# Editing a nanobody against a prefoldin 5-like protein

Target, a prefoldin 5-like protein from Trypanosomatidae: MSVNVYQLPIEQLEGLKEQLDNDMRSLGAAYDGLYNGRCRYQDNHDVVDQYRAVCENAAKTEAAQEVLVCMTSSLFVRGTVVPSDKVLVDVGTGYFLEQSMEHAKKYFTSRAAQIKESMDQVEKTIAVKQRQQNQVIDALQQKTLAMQRYREEHGEE

Starting nanobody: EVQLVESGGGLVQPGGSLTLSCAASGSSSPIFDMAWYRQAPGKKRELVAGIRFSGNTKYADSVKGRFTISRDNAKNSVYLQMNSLRAEDTAVYYCAVRGFYSDSYDHWGQGTLVTVSS

Modelled complex:
Amino acid sequence: MSVNVYQLPIEQLEGLKEQLDNDMRSLGAAYDGLYNGRCRYQDNHDVVDQYRAVCENAAKTEAAQEVLVCMTSSLFVRGTVVPSDKVLVDVGTGYFLEQSMEHAKKYFTSRAAQIKESMDQVEKTIAVKQRQQNQVIDALQQKTLAMQRYREEHGEE
Amino acid sequence: EVQLVESGGGLVQPGGSLTLSCAASGSSSPIFDMAWYRQAPGKKRELVAGIRFSGNTKYADSVKGRFTISRDNAKNSVYLQMNSLRAEDTAVYYCAVRGFYSDSYDHWGQGTLVTVSS
Repeated sequence: MSVNVYQLPIEQLEGLKEQLDNDMRSLGAAYDGLYNGRCRYQDNHDVVDQYRAVCENAAKTEAAQEVLVCMTSSLFVRGTVVPSDKVLVDVGTGYFLEQSMEHAKKYFTSRAAQIKESMDQVEKTIAVKQRQQNQVIDALQQKTLAMQRYREEHGEE
Repeated sequence: EVQLVESGGGLVQPGGSLTLSCAASGSSSPIFDMAWYRQAPGKKRELVAGIRFSGNTKYADSVKGRFTISRDNAKNSVYLQMNSLRAEDTAVYYCAVRGFYSDSYDHWGQGTLVTVSS
């Protein structure tokens, strides 16, 4: 059974509204985190294709791809990319897994889909909370109008 | 279906200010991203500012510090306060929105013209 918000006193409705406002802020931040995470996995998928192109060009030209290796924020050294048909993927907790480029792309796609499922759950929770918020706001408005009618009928200031 | 109505465009002198507004109607679910884009004649449409449901914002480098985006989630409305306007800001400004389930901006307004001229 659900609570009938229209039977709650004003003080309880105001507290409930504050709680729902806080919940919505937290859910919005959670959704942003998931969205950004999903975008990073999608970007990683595309970067694998960019790396493949670098490796193919290095093979064609027989020229090493030079990069700057960051030692500190103010100190860099020159390095080269050692071509490979495999990449190292951080699969969480700092553990790296060597994978083919195709397996790495599948991993990133799978992770993006898992994050999408979590995003869908957060959205559903937001929708439920927003419906409750609208009910609480409506209940507060009805009680305010009822107070105004009582004061008008009884000559209060 | 979601409909977007922009307002607030017009003619203004360099250094002046304008506030653009955009109201989204017809949506039954929360709108995730709201943004302003602009397109000057002969140029590609570019992002000016974006704001998420959470309130997180982003700005193009060319407008950072001069423009402020804000939103009212209850009204599904987005605003762009434009200060210190320059001739380079002359463009048609478009409101765009993305729903929670969309991967891209899927609804666009008709645009409102901003002209910065002395």

The site was helical. Binder Phe32 (CDR1) lay against target Tyr31 and Tyr35, Arg52 (CDR2) paired with target Asp32, and Phe53 (CDR2) and Phe100 (CDR3) met target Ile126. Numbering is sequential along each chain rather than by an antibody scheme, and residues are the binder's unless marked as target. All structures and binding effects were computed and would need experimental confirmation.

## p.Phe32Tyr, p.Asp33Ile

The set p.Phe32Tyr/p.Asp33Ile was predicted to far outperform the starting design and became the running best. Tyr32 kept the ring packing against target Tyr31 and Tyr35 and added a hydrogen bond to target Asp32. Asp33 had no stable partner, whereas Ile33 grazed target Tyr35. Both the added hydroxyl and the removal of a charge may have suited this aromatic, acidic patch.

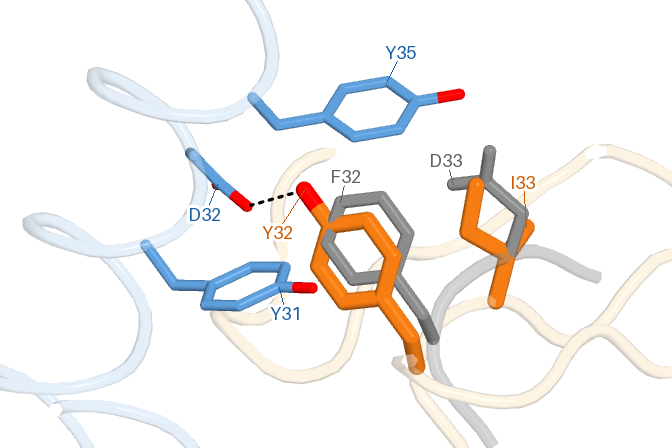
Edits p.Phe32Tyr and p.Asp33Ile, old side chains gray and new orange, with target Tyr31, Asp32 and Tyr35 in blue. Throughout, dashed lines are the polar contacts of just the one model drawn; some don't hold up in repeat predictions, and the text doesn't count them.

## p.Phe53Ile, p.Phe100Asp

The predicted affinity of p.Phe53Ile/p.Phe100Asp came out far behind the running best. The pose shifted, and both positions lost target Ile126. Asp100 also gave up a backbone hydrogen bond to target Tyr31 and approached target Asp32, where like charges probably repelled.

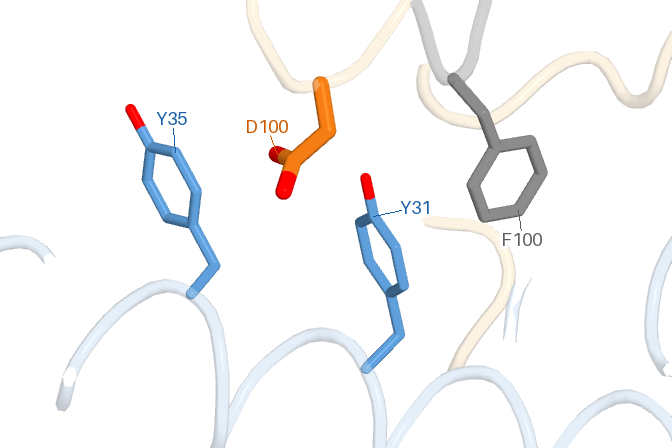
Edit p.Phe100Asp with target Tyr31 and Tyr35, the old binder superimposed on the new pose.

## p.Arg52Asn, p.Asn56Tyr

Mutant p.Arg52Asn/p.Asn56Tyr was computed to be strongly affinity-reducing. No reliable pose emerged. Arg52 had formed a salt bridge with target Asp32, lain against target Tyr35 and hydrogen-bonded to target Asn36, roles that a short, neutral asparagine was unlikely to combine. Asn56 had made only marginal contact.

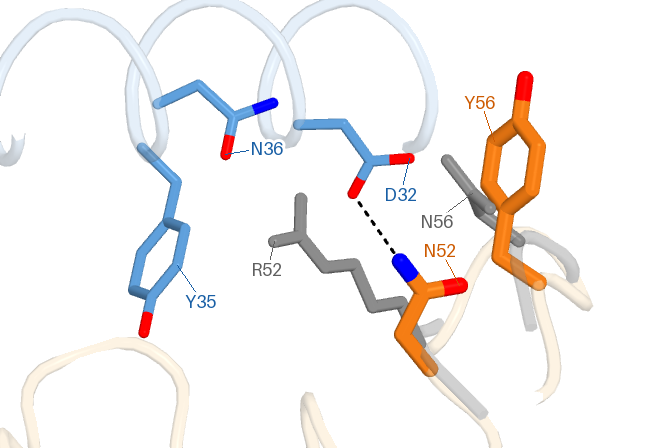
Edits p.Arg52Asn and p.Asn56Tyr with target Asp32, Tyr35 and Asn36.

## p.Ile31Leu, p.Tyr32Leu, p.Arg52Ser, p.Tyr101Ser

The set p.Ile31Leu/p.Tyr32Leu/p.Arg52Ser/p.Tyr101Ser was predicted to underperform the running best greatly. The binder could not be placed with confidence. Ile31 had no lasting contact, but Tyr32 and Arg52 had engaged target Asp32, and Tyr101 target Glu123, so several polar links were at risk together.

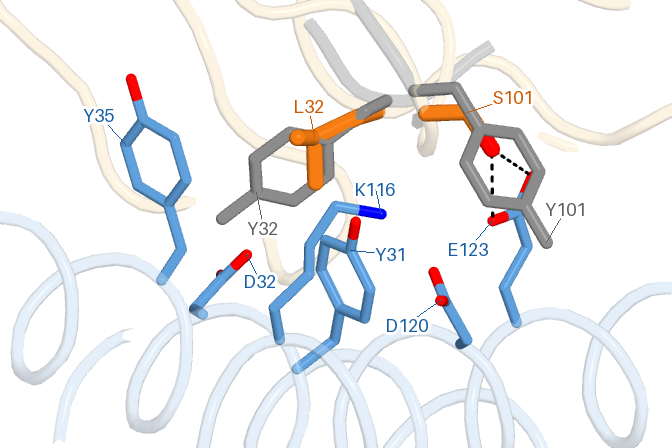
Edits p.Tyr32Leu and p.Tyr101Ser with target Tyr31, Asp32 and Glu123.

## p.Pro30Ile, p.Tyr32Trp, p.Arg52Ile, p.Ser54His

The modelled affinity of p.Pro30Ile/p.Tyr32Trp/p.Arg52Ile/p.Ser54His fell far behind the running best. Its pose was uncertain. Pro30 had rested on target Ile126 and Gln130, while the other three residues had bonded to target Asp32, a network the replacements probably disrupted.

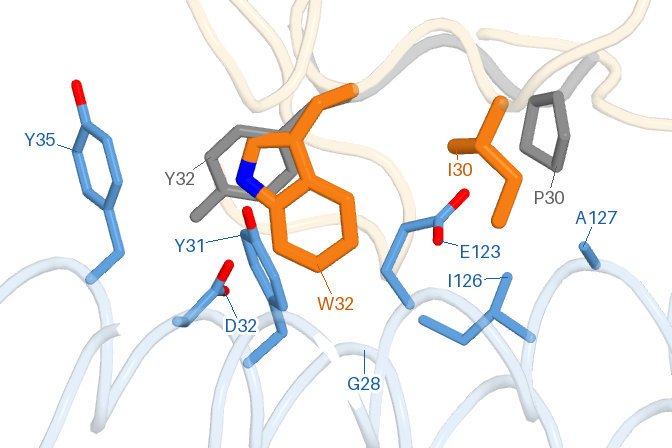
Edits p.Pro30Ile and p.Tyr32Trp superimposed on the earlier pose, with target Asp32, Tyr35 and Ile126.

## p.Tyr32Val, p.Phe53Tyr, p.Phe100Ser, p.Tyr101Ile

Mutant p.Tyr32Val/p.Phe53Tyr/p.Phe100Ser/p.Tyr101Ile was predicted to be strongly affinity-reducing. Ser100 lost all of phenylalanine's packing, and Val32 and Ile101 kept their packing but lost hydrogen bonds. Tyr53 exchanged target Met24 for target Gly28, and the Arg52 salt bridge disappeared. Removing three rings plausibly loosened the whole interface.

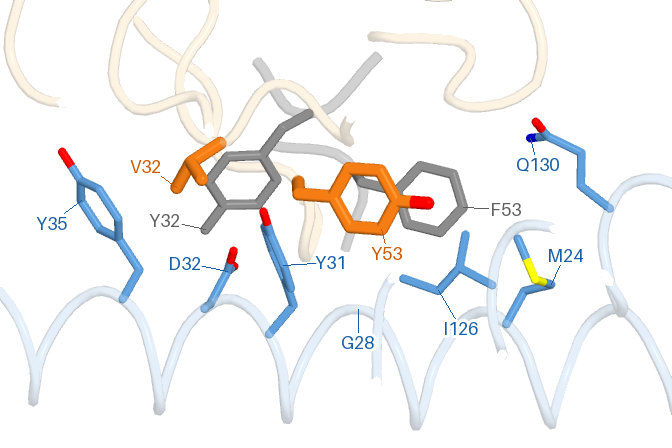
Edits p.Phe53Tyr and p.Tyr32Val with target Met24, Tyr31, Tyr35 and Ile126.

## p.Pro30Ser, p.Asn56Ser, p.Tyr101Ser, p.Tyr105Arg

The set p.Pro30Ser/p.Asn56Ser/p.Tyr101Ser/p.Tyr105Arg was predicted to outperform the running best, and all four edits were carried forward. Tyr101 had contacted only target Glu123. Ser101 hydrogen-bonded to target Asp120 and Glu123, made backbone hydrogen bonds with target Tyr31 and Glu123, and touched target Met119. Neighbouring Ser102 also gained bonds to target Glu123, suggesting that the smaller residue let CDR3 settle against this acidic stretch.

Ser30 traded proline's packing for a hydrogen bond to target Gln130, while position 56 remained marginal and position 105 unengaged. Phe100 lost its backbone bond, and Asp103 its salt bridge to target Arg38. No single edit could be credited.

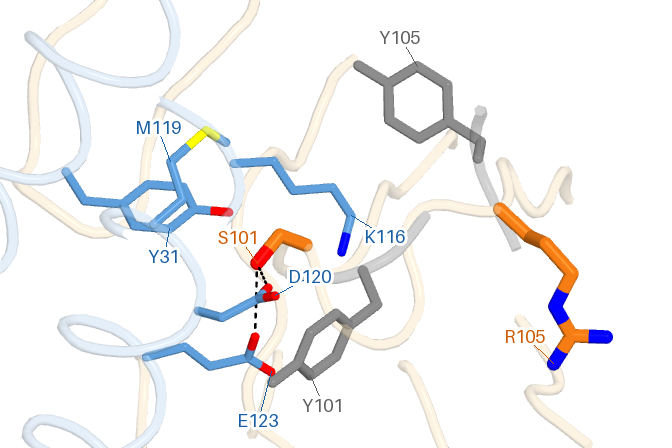
Edits p.Tyr101Ser and p.Tyr105Arg with target Met119, Asp120 and Glu123.

## p.Phe53Ile, p.Arg98Lys

The computed affinity of p.Phe53Ile/p.Arg98Lys came out far behind the new running best. Phe53 had spanned target Met24 and Ile126, but Ile53 merely brushed the former and missed the latter. Lys98 preserved arginine's charge but lost its hydrogen bond to target Tyr35. Both replacements may have lacked reach.

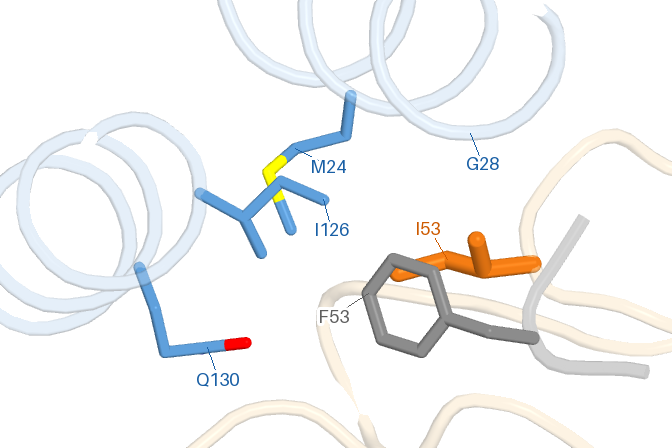
Edit p.Phe53Ile with target Met24, Gly28 and Ile126.

## p.Ile33Thr, p.Arg52Ser

Mutant p.Ile33Thr/p.Arg52Ser was modelled as strongly affinity-reducing. Both original side chains had lain against target Tyr35, and neither replacement did. Ser52 hydrogen-bonded to target Asp32, probably a poor substitute for the salt bridge.

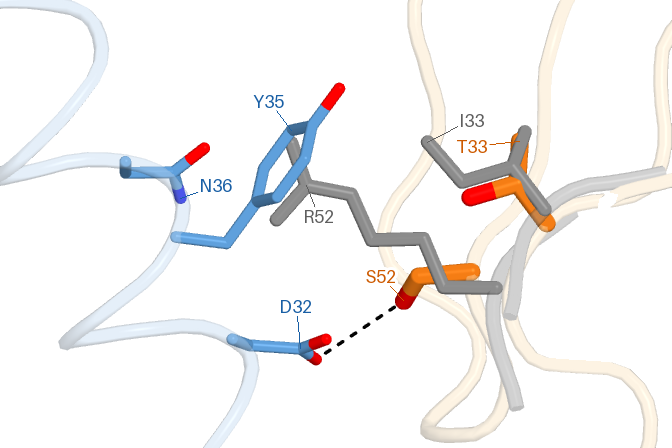
Edits p.Arg52Ser and p.Ile33Thr with target Asp32, Tyr35 and Asn36.

## p.Arg52Ser, p.Ser56Asn

The set p.Arg52Ser/p.Ser56Asn was predicted to underperform the running best. Both new residues hydrogen-bonded to target Asp32, apparently without compensating for arginine's charge and length. The penalty was smaller than in the preceding mutant, perhaps because Ile33 remained or Asn56 added a bond.

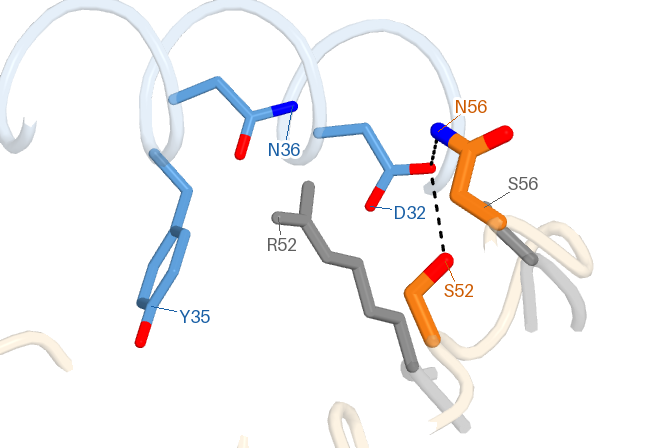
Edits p.Arg52Ser and p.Ser56Asn with target Asp32, Tyr35 and Asn36.

## p.Ser30His, p.Arg52Ser, p.Phe100Val, p.Ser102Ala

The expected affinity of p.Ser30His/p.Arg52Ser/p.Phe100Val/p.Ser102Ala came out far behind the running best. Without a dependable pose, the cause remained open, although the edits removed the Arg52 charge, the Phe100 ring and serines that had bonded to target Gln130 and Glu123.

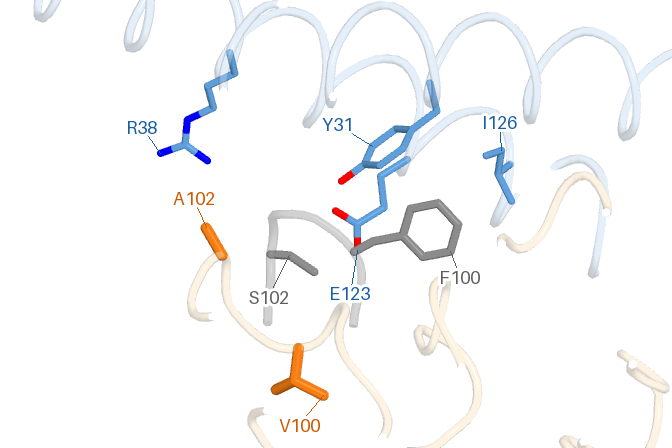
Edits p.Ser102Ala and p.Phe100Val superimposed on the earlier pose, with target Tyr31, Glu123 and Ile126.

## p.Tyr32Ser, p.Ser54Gly, p.Arg98Leu, p.Phe100Trp

Mutant p.Tyr32Ser/p.Ser54Gly/p.Arg98Leu/p.Phe100Trp was computed to be strongly affinity-reducing. Its placement was unresolved. Tyr32 and Ser54 had hydrogen-bonded to target Asp32, and Arg98 to target Tyr35. With all three replaced, the larger ring at position 100 could not be judged separately.

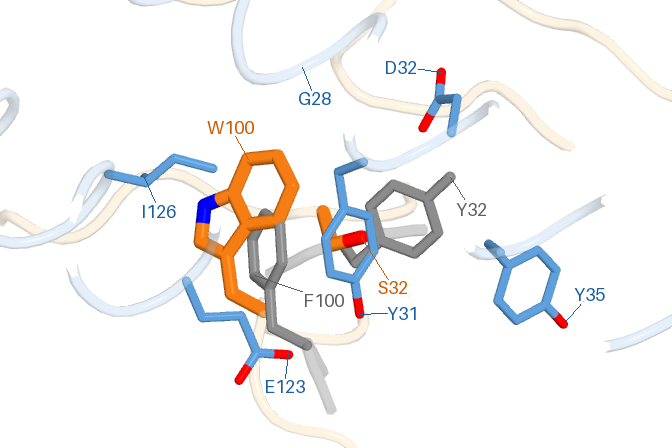
Edits p.Phe100Trp and p.Tyr32Ser with target Tyr31, Asp32, Tyr35 and Ile126.

## p.Phe53Ser, p.Ser101Asp

The set p.Phe53Ser/p.Ser101Asp was predicted to underperform the running best by a wide margin. Ser53 lost the hydrophobic contacts with target Met24 and Ile126. Asp101 placed a carboxylate beside target Asp120 and Glu123, probably turning serine's hydrogen bonds into repulsion, and Ser102 lost its bonds to target Glu123.

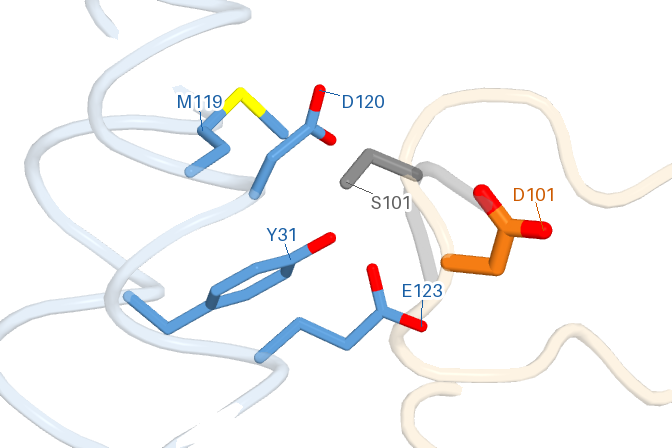
Edit p.Ser101Asp with target Tyr31, Met119, Asp120 and Glu123.

## p.Ser28Thr, p.Arg52Thr, p.Phe53Tyr, p.Asp106Pro

The modelled affinity of p.Ser28Thr/p.Arg52Thr/p.Phe53Tyr/p.Asp106Pro came out behind the running best. In a shifted pose, Thr52 offered target Asp32 a hydrogen bond instead of a salt bridge, and Tyr53 kept target Met24 but lost target Ile126. These seemed the likelier causes, since positions 28 and 106 made little or no contact before or after.

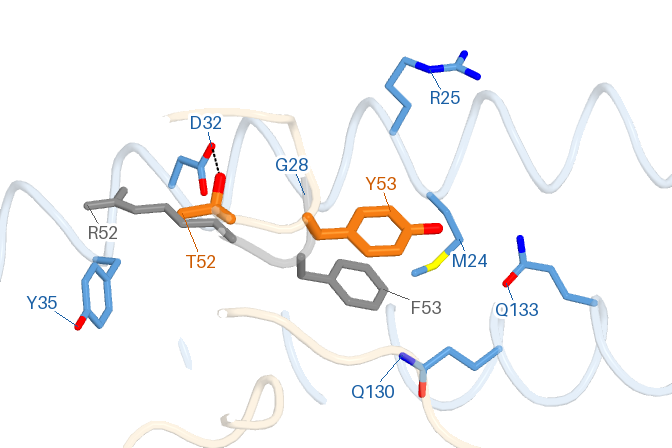
Edits p.Phe53Tyr and p.Arg52Thr with target Met24, Asp32 and Tyr35.

## p.Tyr32Val, p.Phe53Leu, p.Phe100Asn, p.Ser101Met

Mutant p.Tyr32Val/p.Phe53Leu/p.Phe100Asn/p.Ser101Met was predicted to be strongly affinity-reducing. No trustworthy pose was available to explain this. The edits removed three rings that had covered target Met24, Tyr31, Tyr35 and Ile126, along with the hydroxyl facing target Asp120 and Glu123.

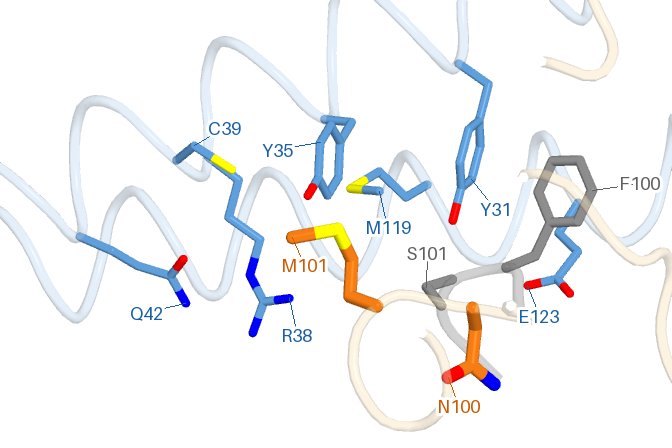
Edits p.Ser101Met and p.Phe100Asn with target Tyr31, Met119 and Glu123.

## p.Tyr32His, p.Ile33Thr, p.Phe53Tyr, p.Ser102Arg

The set p.Tyr32His/p.Ile33Thr/p.Phe53Tyr/p.Ser102Arg was predicted to underperform the running best greatly. Its contacts could not be assigned reliably. The CDR1 edits may have weakened packing against target Tyr35, and arginine, despite its complementary charge, may have been too bulky where Ser102 had met target Glu123.

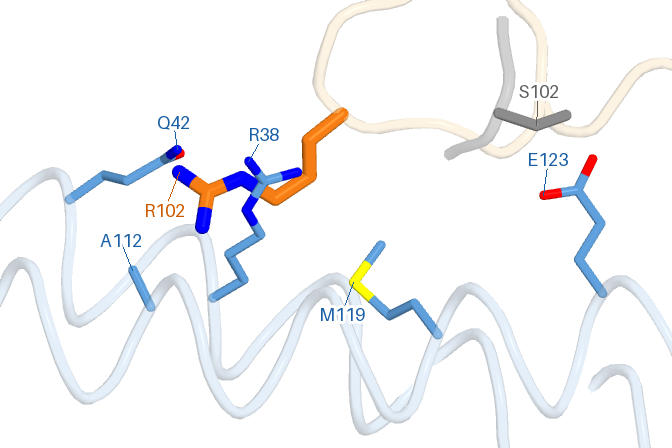
Edit p.Ser102Arg superimposed on the earlier pose, with target Arg38, Met119 and Glu123.

## The final design and the target's preferences

The overall best combined p.Phe32Tyr and p.Asp33Ile with p.Pro30Ser, p.Asn56Ser, p.Tyr101Ser and p.Tyr105Arg. Its interface was confidently modelled, and its predicted binding far exceeded that of the starting design.

Final nanobody: EVQLVESGGGLVQPGGSLTLSCAASGSSSSIYIMAWYRQAPGKKRELVAGIRFSGSTKYADSVKGRFTISRDNAKNSVYLQMNSLRAEDTAVYYCAVRGFSSDSRDHWGQGTLVTVSS

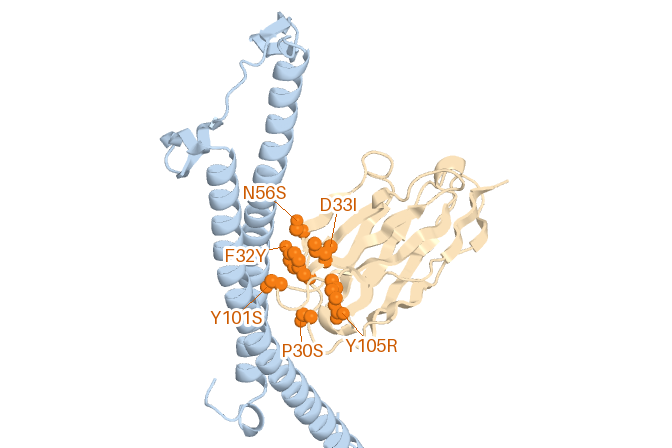
The final complex, target pale blue and binder pale orange, with side chains differing from the start as orange spheres.

Because edits always came in groups, preferences at single positions remained inferences. Around target Asp32 and Tyr35, the predictions favored hydrogen-bond donors backed by packing: a long, cationic Arg52, a hydroxyl-bearing ring at Tyr32, hydrophobic Ile33, and support from Ser54 and Arg98. They favored phenylalanine at positions 53 and 100 to cover target Met24, Tyr31 and Ile126. Small hydroxyl side chains suited positions 101 and 102, near target Asp120 and Glu123, and position 30, near target Gln130. The predictions disfavored shortening Arg52, removing the rings at positions 32, 53 and 100, and placing acids at position 100 or 101 beside the target's own carboxylates.